Tuning a minibinder against YpuI

The target is the uncharacterized protein YpuI from Bacillus subtilis.

Target sequence: MKEAKCERQIHEGKIPNEMGHSIVRAQTQKTGEFLSMVVNTVNDYLNQTTLESLQAELPIEKGYCCDVLSTLRRMAVFCEGGAEACRRLLMQEPFQEARAEKTLYNVYHQCIEEFFMPKKDTWCENSRASYTGVSAIEFYHAVPASLEQLLLPLSAAFLKMREELAHYEASGSSMAPIR

Starting binder: MTQEEKARALEAFARELERRLREEGDRMPEGEYEEVKRALKYIKSFLSLWRNAGNSSIPAAALAKMMDDLLAYKKDLMRRL

Structure prediction before any mutation:
């Protein structure tokens, strides 16, 4: 009791902790909402789309179509995992800031960076997007309008989320293990 | 102060903290260095949230409280540095 009281000039450190808890919690909430939106948007598109429907819009090479659809499915899986992790953190009492920062670090790399660097040769990051007004991604081949209508707005949202999460990309490596 | 004026004050504070880390970091006590780095992270994360608040369900009152808490922390940290 009295020992805890003496360490309580560590109360000064609590001000940063209380502040950090609310900020990291807000970021976790926003990130979970973003990931859920991505999952819903991508799954809705995939449920309405076949290889045949894409080729009816624009006769593009079947291998490329398959690679794009596969990339969308992979992205939805990882974003769903990230959304669930955020949801679980927000339900915990008390909120586990260190675990949340690690989760945000994982989302940054597994969801955000992976969107800009797909494992298949589907599209790449357009580094000029922020000052030229063009899309944040550049497709390797021409794509049907439905894919552009899906991915161009998503790419803008992913770019903004990358900026927000950039402040956490180093934290996962420097944070102590979950206490 | 308006919310925008408060945000600009925090932006200026972040730039000052960055300057201190760049120019004085080598000579900072370890505890001070780590506190400044942590403060800078929270301020920048908050400012990103605030600038993009329209894309989330976070209440405006919660953001306003975080803003005021950061400004109060700014006064306390500047007093101690």
């Amino acid at each position: 009791m009295k020992e805890a009281k003496c360490e309580r000039q560590i109360h000064e450190g609590k001000i940063p902790n209380e502040m950090g808890h609310s900020i990291v919690r807000a970021q976790t909430q926003k990130t979970g909402e973003f990931l859920s939106m991505v999952v819903n948007t991508v799954n809705d598109y995939l449920n309405q789309t076949t290889l045949e429907s894409l080729q009816a819009e624009l006769p593009i090479e079947k291998g490329y179509c398959c690679d794009v659809l596969s990339t969308l499915r992979r992205m939805a899986v990882f974003c769903e995992g990230g959304a669930e992790a955020c949801r679980r953190l927000l339900m915990q009492e008390p909120f586990q800031e260190a675990r949340a920062e690690k989760t945000l670090y994982n989302v940054y790399h597994q969801c955000i960076e992976e969107f800009f660097m797909p494992k298949k040769d589907t599209w790449c990051e357009n580094s000029r997007a922020s000052y030229t007004g063009v899309s944040a991604i550049e497709f390797y081949h021409a794509v049907p309008a439905s894919l552009e209508q899906l991915l161009l707005p998503l790419s803008a949202a992913f770019l903004k989320m990358r900026e927000e999460l950039a402040h956490y990309e180093a934290s996962g490596s420097s944070m102590a293990p979950i206490r | 102060m308006t919310q925008e004026e408060k945000a600009r004050a925090l932006e200026a504070f972040a730039r000052e903290l960055e300057r201190r880390l760049r120019e004085e970091g080598d000579r900072m006590p370890e505890g001070e260095y780590e506190e400044v780095k942590r403060a800078l992270k929270y301020i920048k994360s908050f400012l990103s949230l605030w600038r993009n608040a329209g894309n989330s369900s976070i209440p405006a009152a919660a953001l306003a409280k975080m803003m005021d808490d950061l400004l109060a922390y700014k006064k306390d940290l500047m007093r101690r540095l």

Every structure and outcome here comes from computational prediction rather than measurement.

The first variant carries Tyr42Leu and Leu70Val. The binder's Tyr42, on helix 2, touches target Gly20 and hydrogen bonds to Glu97, while its Leu70, on helix 3, rests against target Met19 and Ile23. This binder is predicted to fall far short of the start, which remains the working design. Leucine reaches target Pro16, Met19 and Ile23 but cannot form the hydrogen bond, and the shorter valine only grazes its partners. Either loss could matter.

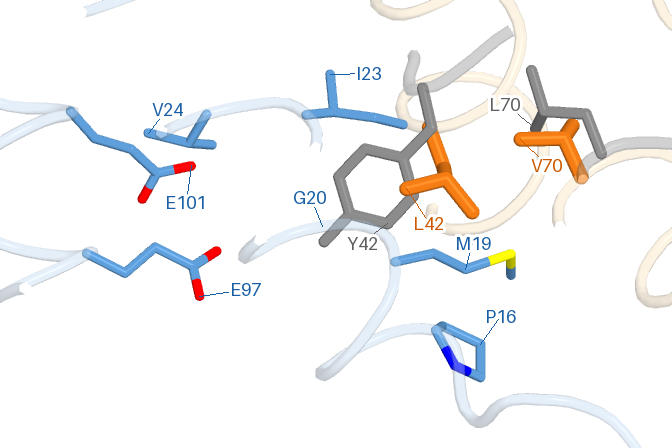
Tyr42Leu and Leu70Val near target Met19, Ile23 and Glu97, with old side chains gray, new ones orange and target residues blue. Only one of the repeated predictions is pictured each time, with dashes for its possible hydrogen bonds; the discussion ignores those that don't recur across predictions.

Lys44Asn and Ser45His change neighbors on helix 2, where the lysine lies against target His167 and the serine hydrogen bonds to target Tyr168. The variant shows greatly reduced predicted binding. It cannot be placed reliably on the target, so crowding by the larger histidine is only a guess.

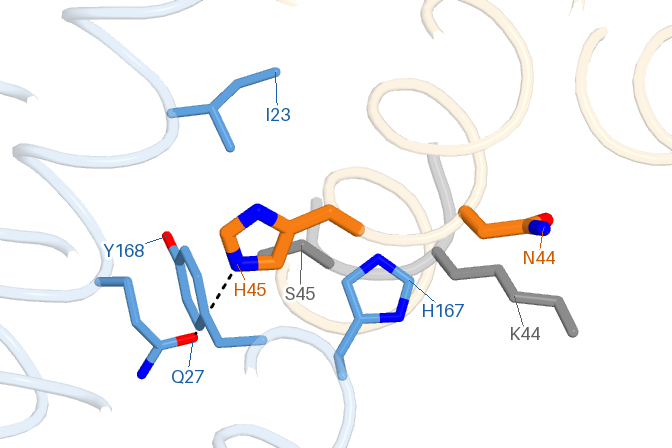
Lys44Asn and Ser45His with target Gln27, His167 and Tyr168.

Lys44Met replaces the same lysine, and Ser56Gln changes a loop residue touching target Lys30. With both applied, binding is expected to be maintained. Each new side chain keeps its partner, suggesting that a long, uncharged chain can cover target His167 about as well as lysine.

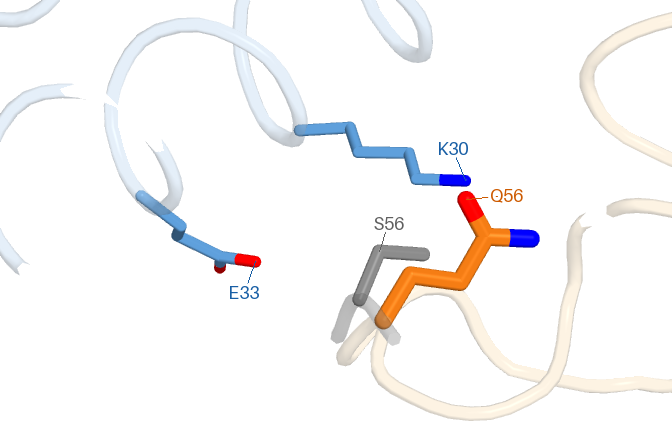
Ser56Gln beside target Lys30 and Glu33.

Next come Asn52Gly, Asn55Gln and Ser57Asn. Binder Asn52 hydrogen bonds to target Lys30 and Glu164, Asn55 grazes target Lys30 and Lys160, and Ser57 hydrogen bonds to target Gln29 and Glu33. This binder roughly matches the working design in predicted binding. Glycine gives up its position's bonds, but the new asparagine holds target Glu33 and binder Ser45 gains a bond to target Gln27, which may compensate.

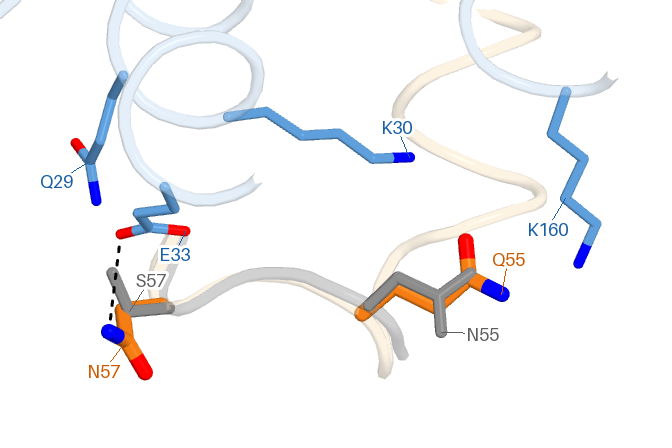
Ser57Asn and Asn55Gln near target Lys30, Glu33 and Lys160.

Ile58Asp, Met66Leu and Leu70Val alter loop and helix 3 residues that together cover target Met19, Ser22, Ile23 and Ala26. The variant shows far weaker predicted binding, with no dependable placement. Putting a charge against this largely nonpolar surface is plausibly costly, though aspartate's effect cannot be separated from the others.

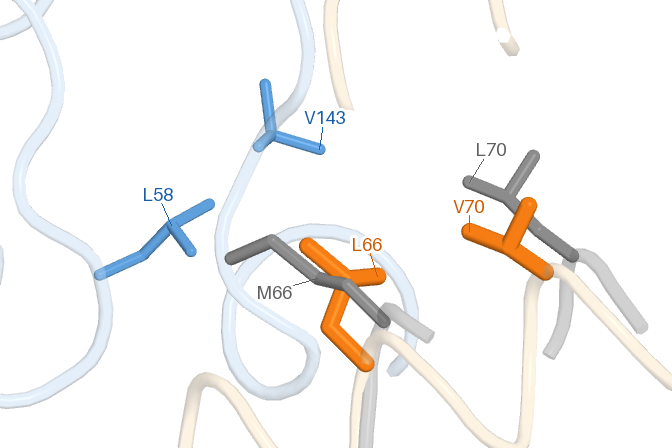
Met66Leu and Leu70Val with target Leu58 and Val143, the old binder overlaid on the new pose.

Tyr33Arg, Ser48Gly and Asn55Asp all lie on helix 2. The tyrosine has no steady partner, the serine touches target Glu164, and the asparagine brushes target Lys30 and Lys160. With these applied, predicted binding is enhanced, and this becomes the working design. The new residues make little contact themselves, but binder Lys41 now meets target Tyr168, and Ser45 bonds to target Gln27. Glycine may let the helix settle differently, and aspartate may suit the nearby lysines.

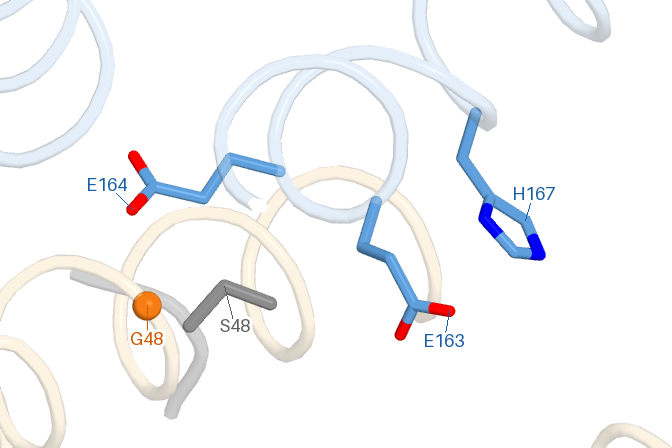
Ser48Gly beside target Glu163, Glu164 and His167.

Leu49His replaces a helix 2 leucine nestled against target Ala26, Gln27 and Lys30, while Arg80Ala removes a faint contact with target Lys14. This binder is predicted to underperform the working design by a wide margin. Histidine bonds to the backbone of target Ala26, but the binder shifts and its Tyr42 loses the bond to target Glu97. The site probably prefers leucine's nonpolar shape.

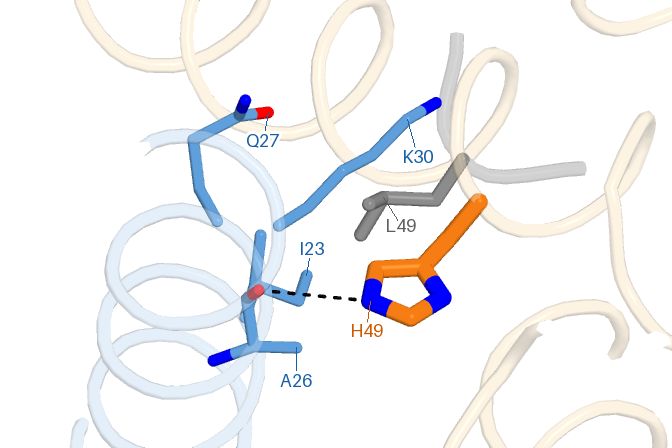
Leu49His among target Ala26, Gln27 and Lys30.

Leu40Ser changes a residue with no steady target contact, and Tyr73Val removes a helix 3 ring spanning target Ile15, Pro16 and Met19. The variant shows sharply reduced predicted binding, and its position on the target is uncertain. Valine may be too small to cover that patch, and serine could weaken the binder's own fold.

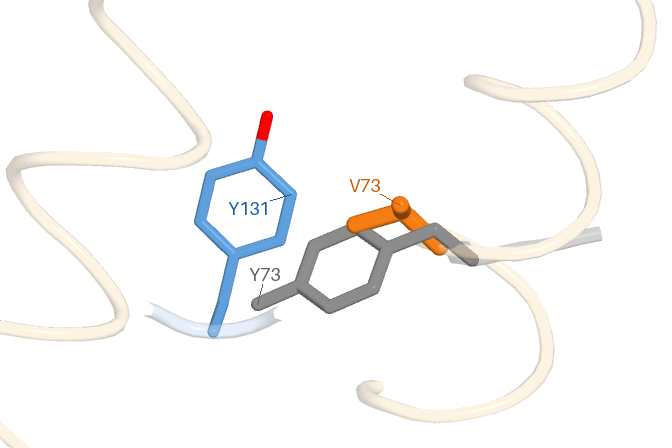
Tyr73Val with target Tyr131, the old binder overlaid on the new pose.

Lys37Glu, Lys41Leu and Met66Ile come together. Binder Lys37 has no steady partner, Lys41 forms a salt bridge with target Glu101 and leans on His167 and Tyr168, and binder Met66 touches target Ile23 and Ala26. With these applied, binding is expected to be reduced. Leucine keeps the ring contacts, isoleucine meets target Ser22 and Ile23, and binder Arg38 takes over the salt bridge. The binder's Glu35 and Arg38 leave target Ile15, which might contribute, but no single mutation can be blamed.

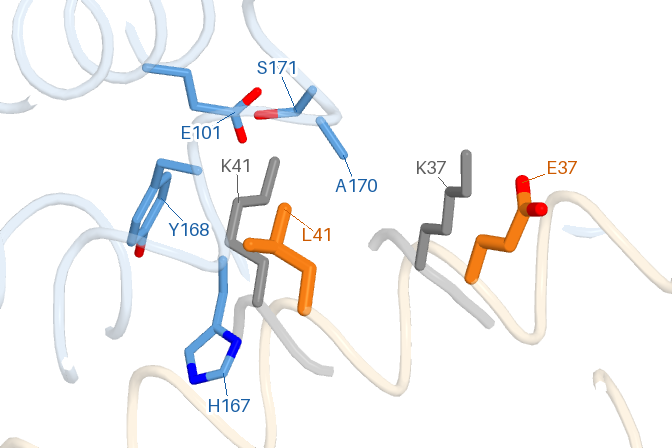
Lys41Leu and Lys37Glu near target Glu101, His167 and Tyr168.

Asp55Tyr replaces an aspartate that skims target Lys30, and Arg79Leu changes a helix 3 residue without a steady partner. This binder is predicted to trail the working design badly. No trustworthy arrangement emerges to explain why, though a bulky neutral ring may suit the nearby target lysines poorly.

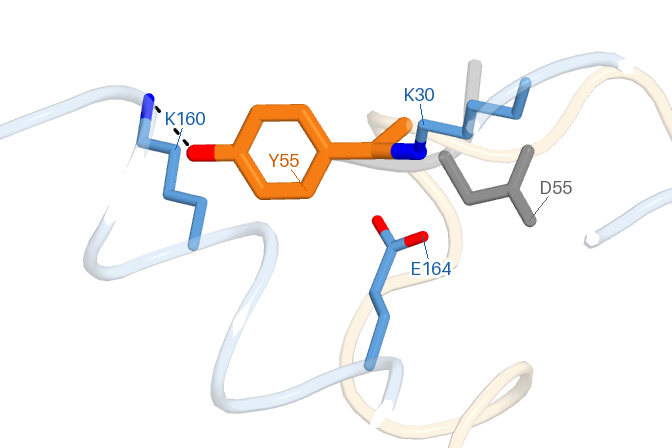
Asp55Tyr with target Lys30, Lys160 and Glu164, the old binder overlaid on the new pose.

Glu18Gln, Leu40Val and Met66Thr span all three helices. The glutamate grazes target His167, the leucine has no steady partner, and the methionine covers target Ile23 and Ala26. The variant shows much weaker predicted binding. Threonine retains only target Ile23, and the other new residues make no lasting contact. A small polar side chain may cover this surface poorly, though changes within the binder could also contribute.

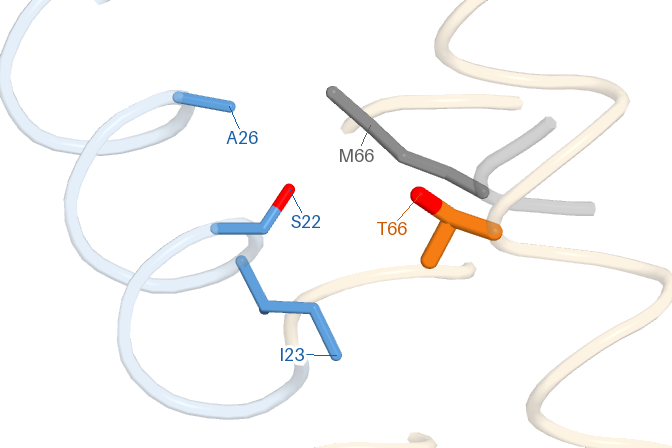
Met66Thr facing target Ser22, Ile23 and Ala26.

Glu34Ile, Ser57Phe and Asp76Met replace a glutamate touching target Met175, a serine bonded to target Glu33, and an aspartate brushing target Gln9 and Lys14. With these applied, predicted binding drops steeply. Methionine finds target Ile10 and His11, but isoleucine has no steady partner and phenylalanine hardly reaches target Gln29 and Glu33. Losing the loop's hydrogen bond is one likely cost.

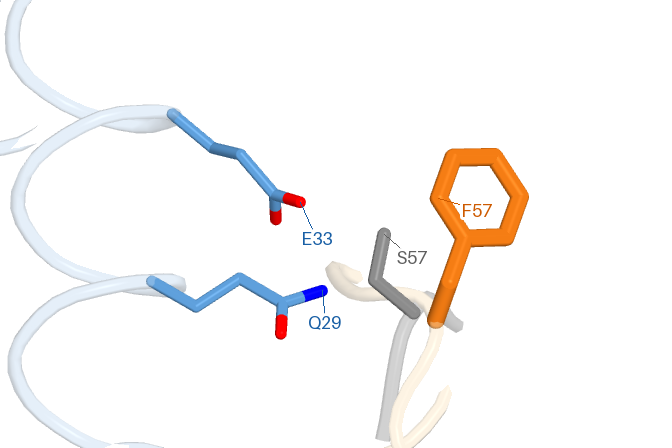
Ser57Phe beside target Gln29 and Glu33.

Tyr42Asn and Leu70Ile revisit the first pair. The tyrosine now covers target Ile15, Gly20 and Val24 and bonds to Glu97, while the leucine touches target Met19 and Ile23. This binder is predicted to underperform the working design. It shifts, leaving both new residues against target Met19 alone. As before, the replacements seem to lack the reach or shape of the originals.

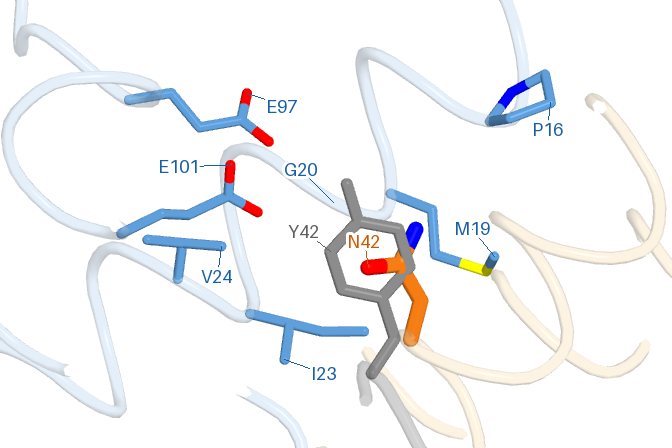
Tyr42Asn near target Met19, Gly20, Val24 and Glu97.

Ser45Thr and Met66Ile change the serine bonded to target Gln27 and Tyr168 and the methionine on target Ile23 and Ala26. The variant shows improved predicted binding and becomes the working design. Threonine presses against target Ile23 and Gln27 and bonds to His167, while isoleucine sits on target Ser22 and Ile23. Threonine's extra methyl plausibly adds packing while preserving a hydroxyl, although neither mutation is tested alone.

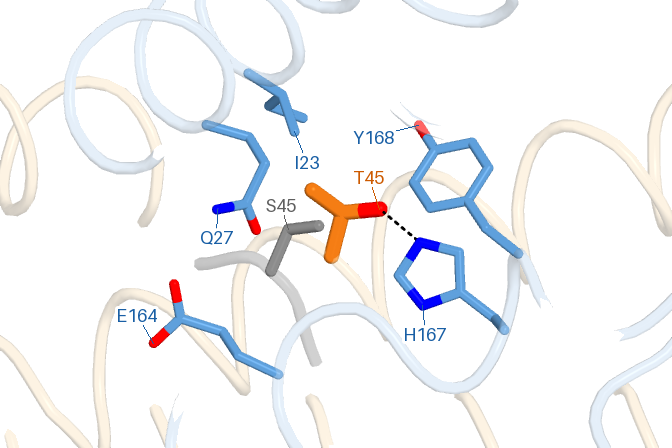
Ser45Thr among target Ile23, Gln27, His167 and Tyr168.

Val36Leu alters a residue with no steady target contact, and Asn52Asp changes the asparagine bonded to target Lys30 and Glu164. With both applied, binding is expected to be greatly reduced. Aspartate forms salt bridges with target Lys30 and Lys160 but also sits close to the negative Glu164. Since an earlier variant tolerates glycine here, repulsion seems a likelier cause than lost hydrogen bonds.

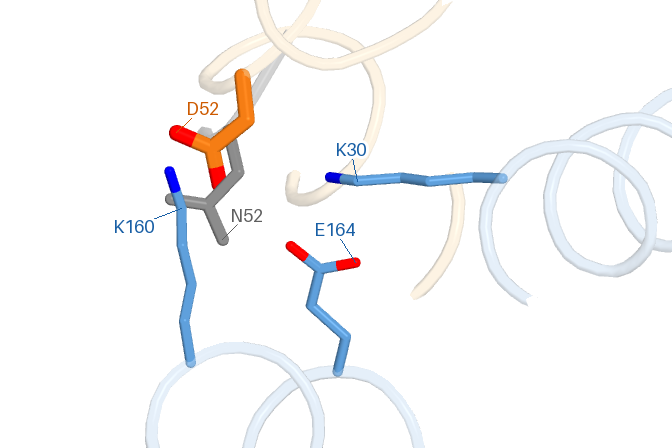
Asn52Asp among target Lys30, Lys160 and Glu164.

Arg38Gln and Asp55Glu replace an arginine resting on target Ile15 and an aspartate now paired with target Lys160. This binder is predicted to roughly match the working design. Glutamine keeps target Ile15 and adds Ala176 and Pro177. Glutamate preserves the salt bridge but approaches target Glu164, so gains and costs may cancel.

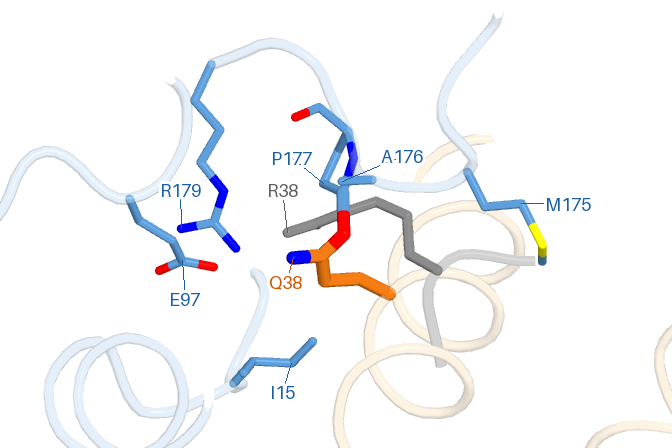
Arg38Gln near target Ile15, Ala176 and Pro177.

Ala12Arg and Glu32Met change residues without steady partners, and Ser56Thr changes the loop serine against target Lys30. The variant shows essentially unchanged predicted binding. Threonine keeps that contact and adds a hydrogen bond to target Glu33, perhaps worth little because water competes for such bonds.

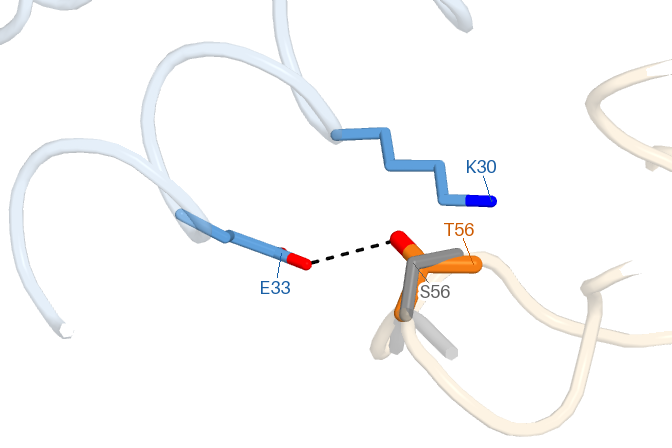
Ser56Thr beside target Lys30 and Glu33.

Lys41Leu returns alongside Ile43Val. The lysine pairs with target Glu101 and lies on His167 and Tyr168, while the isoleucine has no steady partner. With both applied, predicted binding is slightly enhanced, and both enter the working design. Leucine keeps the ring contacts and valine stays off the target, suggesting that packing can suffice at position 41. The earlier decline with Lys41Leu probably depends on its surrounding sequence.

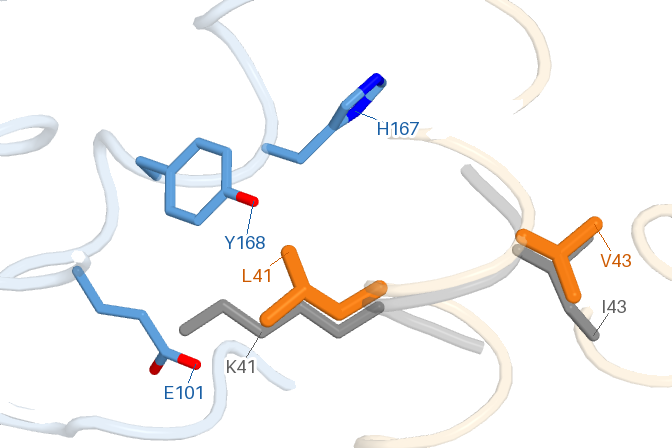
Lys41Leu and Ile43Val with target Glu101, His167 and Tyr168.

Lys37Glu, Asp55Glu and Leu71Val follow. Of the old residues, only the aspartate has a steady partner, target Lys160. This binder is predicted to bind about as well as the working design, which stays unchanged. Binder Glu55 again keeps the salt bridge while nearing target Glu164, and binder Glu37 merely brushes target Met175, so the exchange seems to add little.

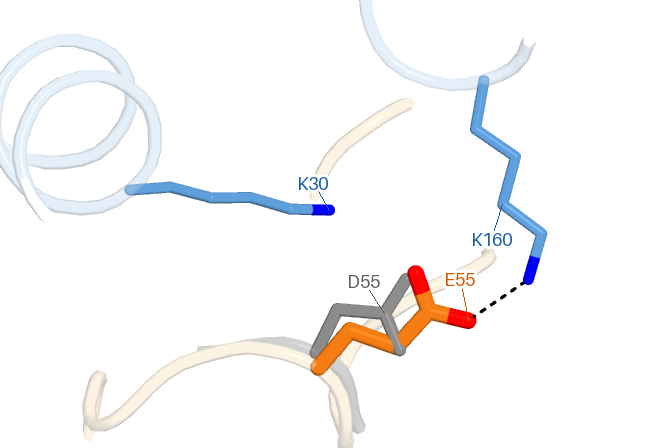
Asp55Glu near target Lys30 and Lys160.

The best design overall carries Tyr33Arg, Lys41Leu, Ile43Val, Ser45Thr, Ser48Gly, Asn55Asp and Met66Ile. It has a confidently modelled interface and is predicted to bind far better than the start.

Final binder: MTQEEKARALEAFARELERRLREEGDRMPEGEREEVKRALLYVKTFLGLWRNAGDSSIPAAALAKIMDDLLAYKKDLMRRL

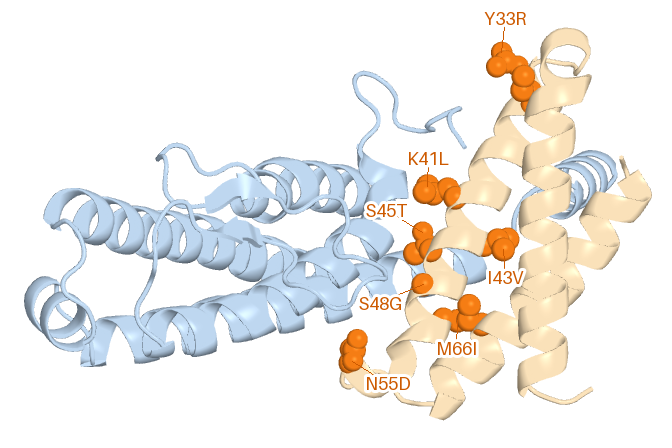
The final complex, with the target pale blue, the binder pale orange and side chains that differ from the start as orange spheres.

The predictions favor a binder that covers the target's largely nonpolar stretch from Ile15 to Ala26. That means tyrosines at binder positions 42 and 73, the former also bonding to target Glu97, with leucines at 49 and 70, isoleucine at 58, and isoleucine or methionine at 66. Against target His167 and Tyr168, they favor side chains with substantial nonpolar length at 41 and 44 and a small hydroxyl-bearing residue at 45, with glycine nearby at 48. At the polar end, they favor a neutral residue at 52, an acid at 55 for target Lys160, and a small hydrogen bond donor at 57 for target Glu33.

The predictions disfavor variants that shrink either tyrosine, put polar residues at 49, 58 or 66, place a negative charge at 52, or add rings at 45, 55 or 57. Because every variant combines mutations, each of these preferences remains an inference.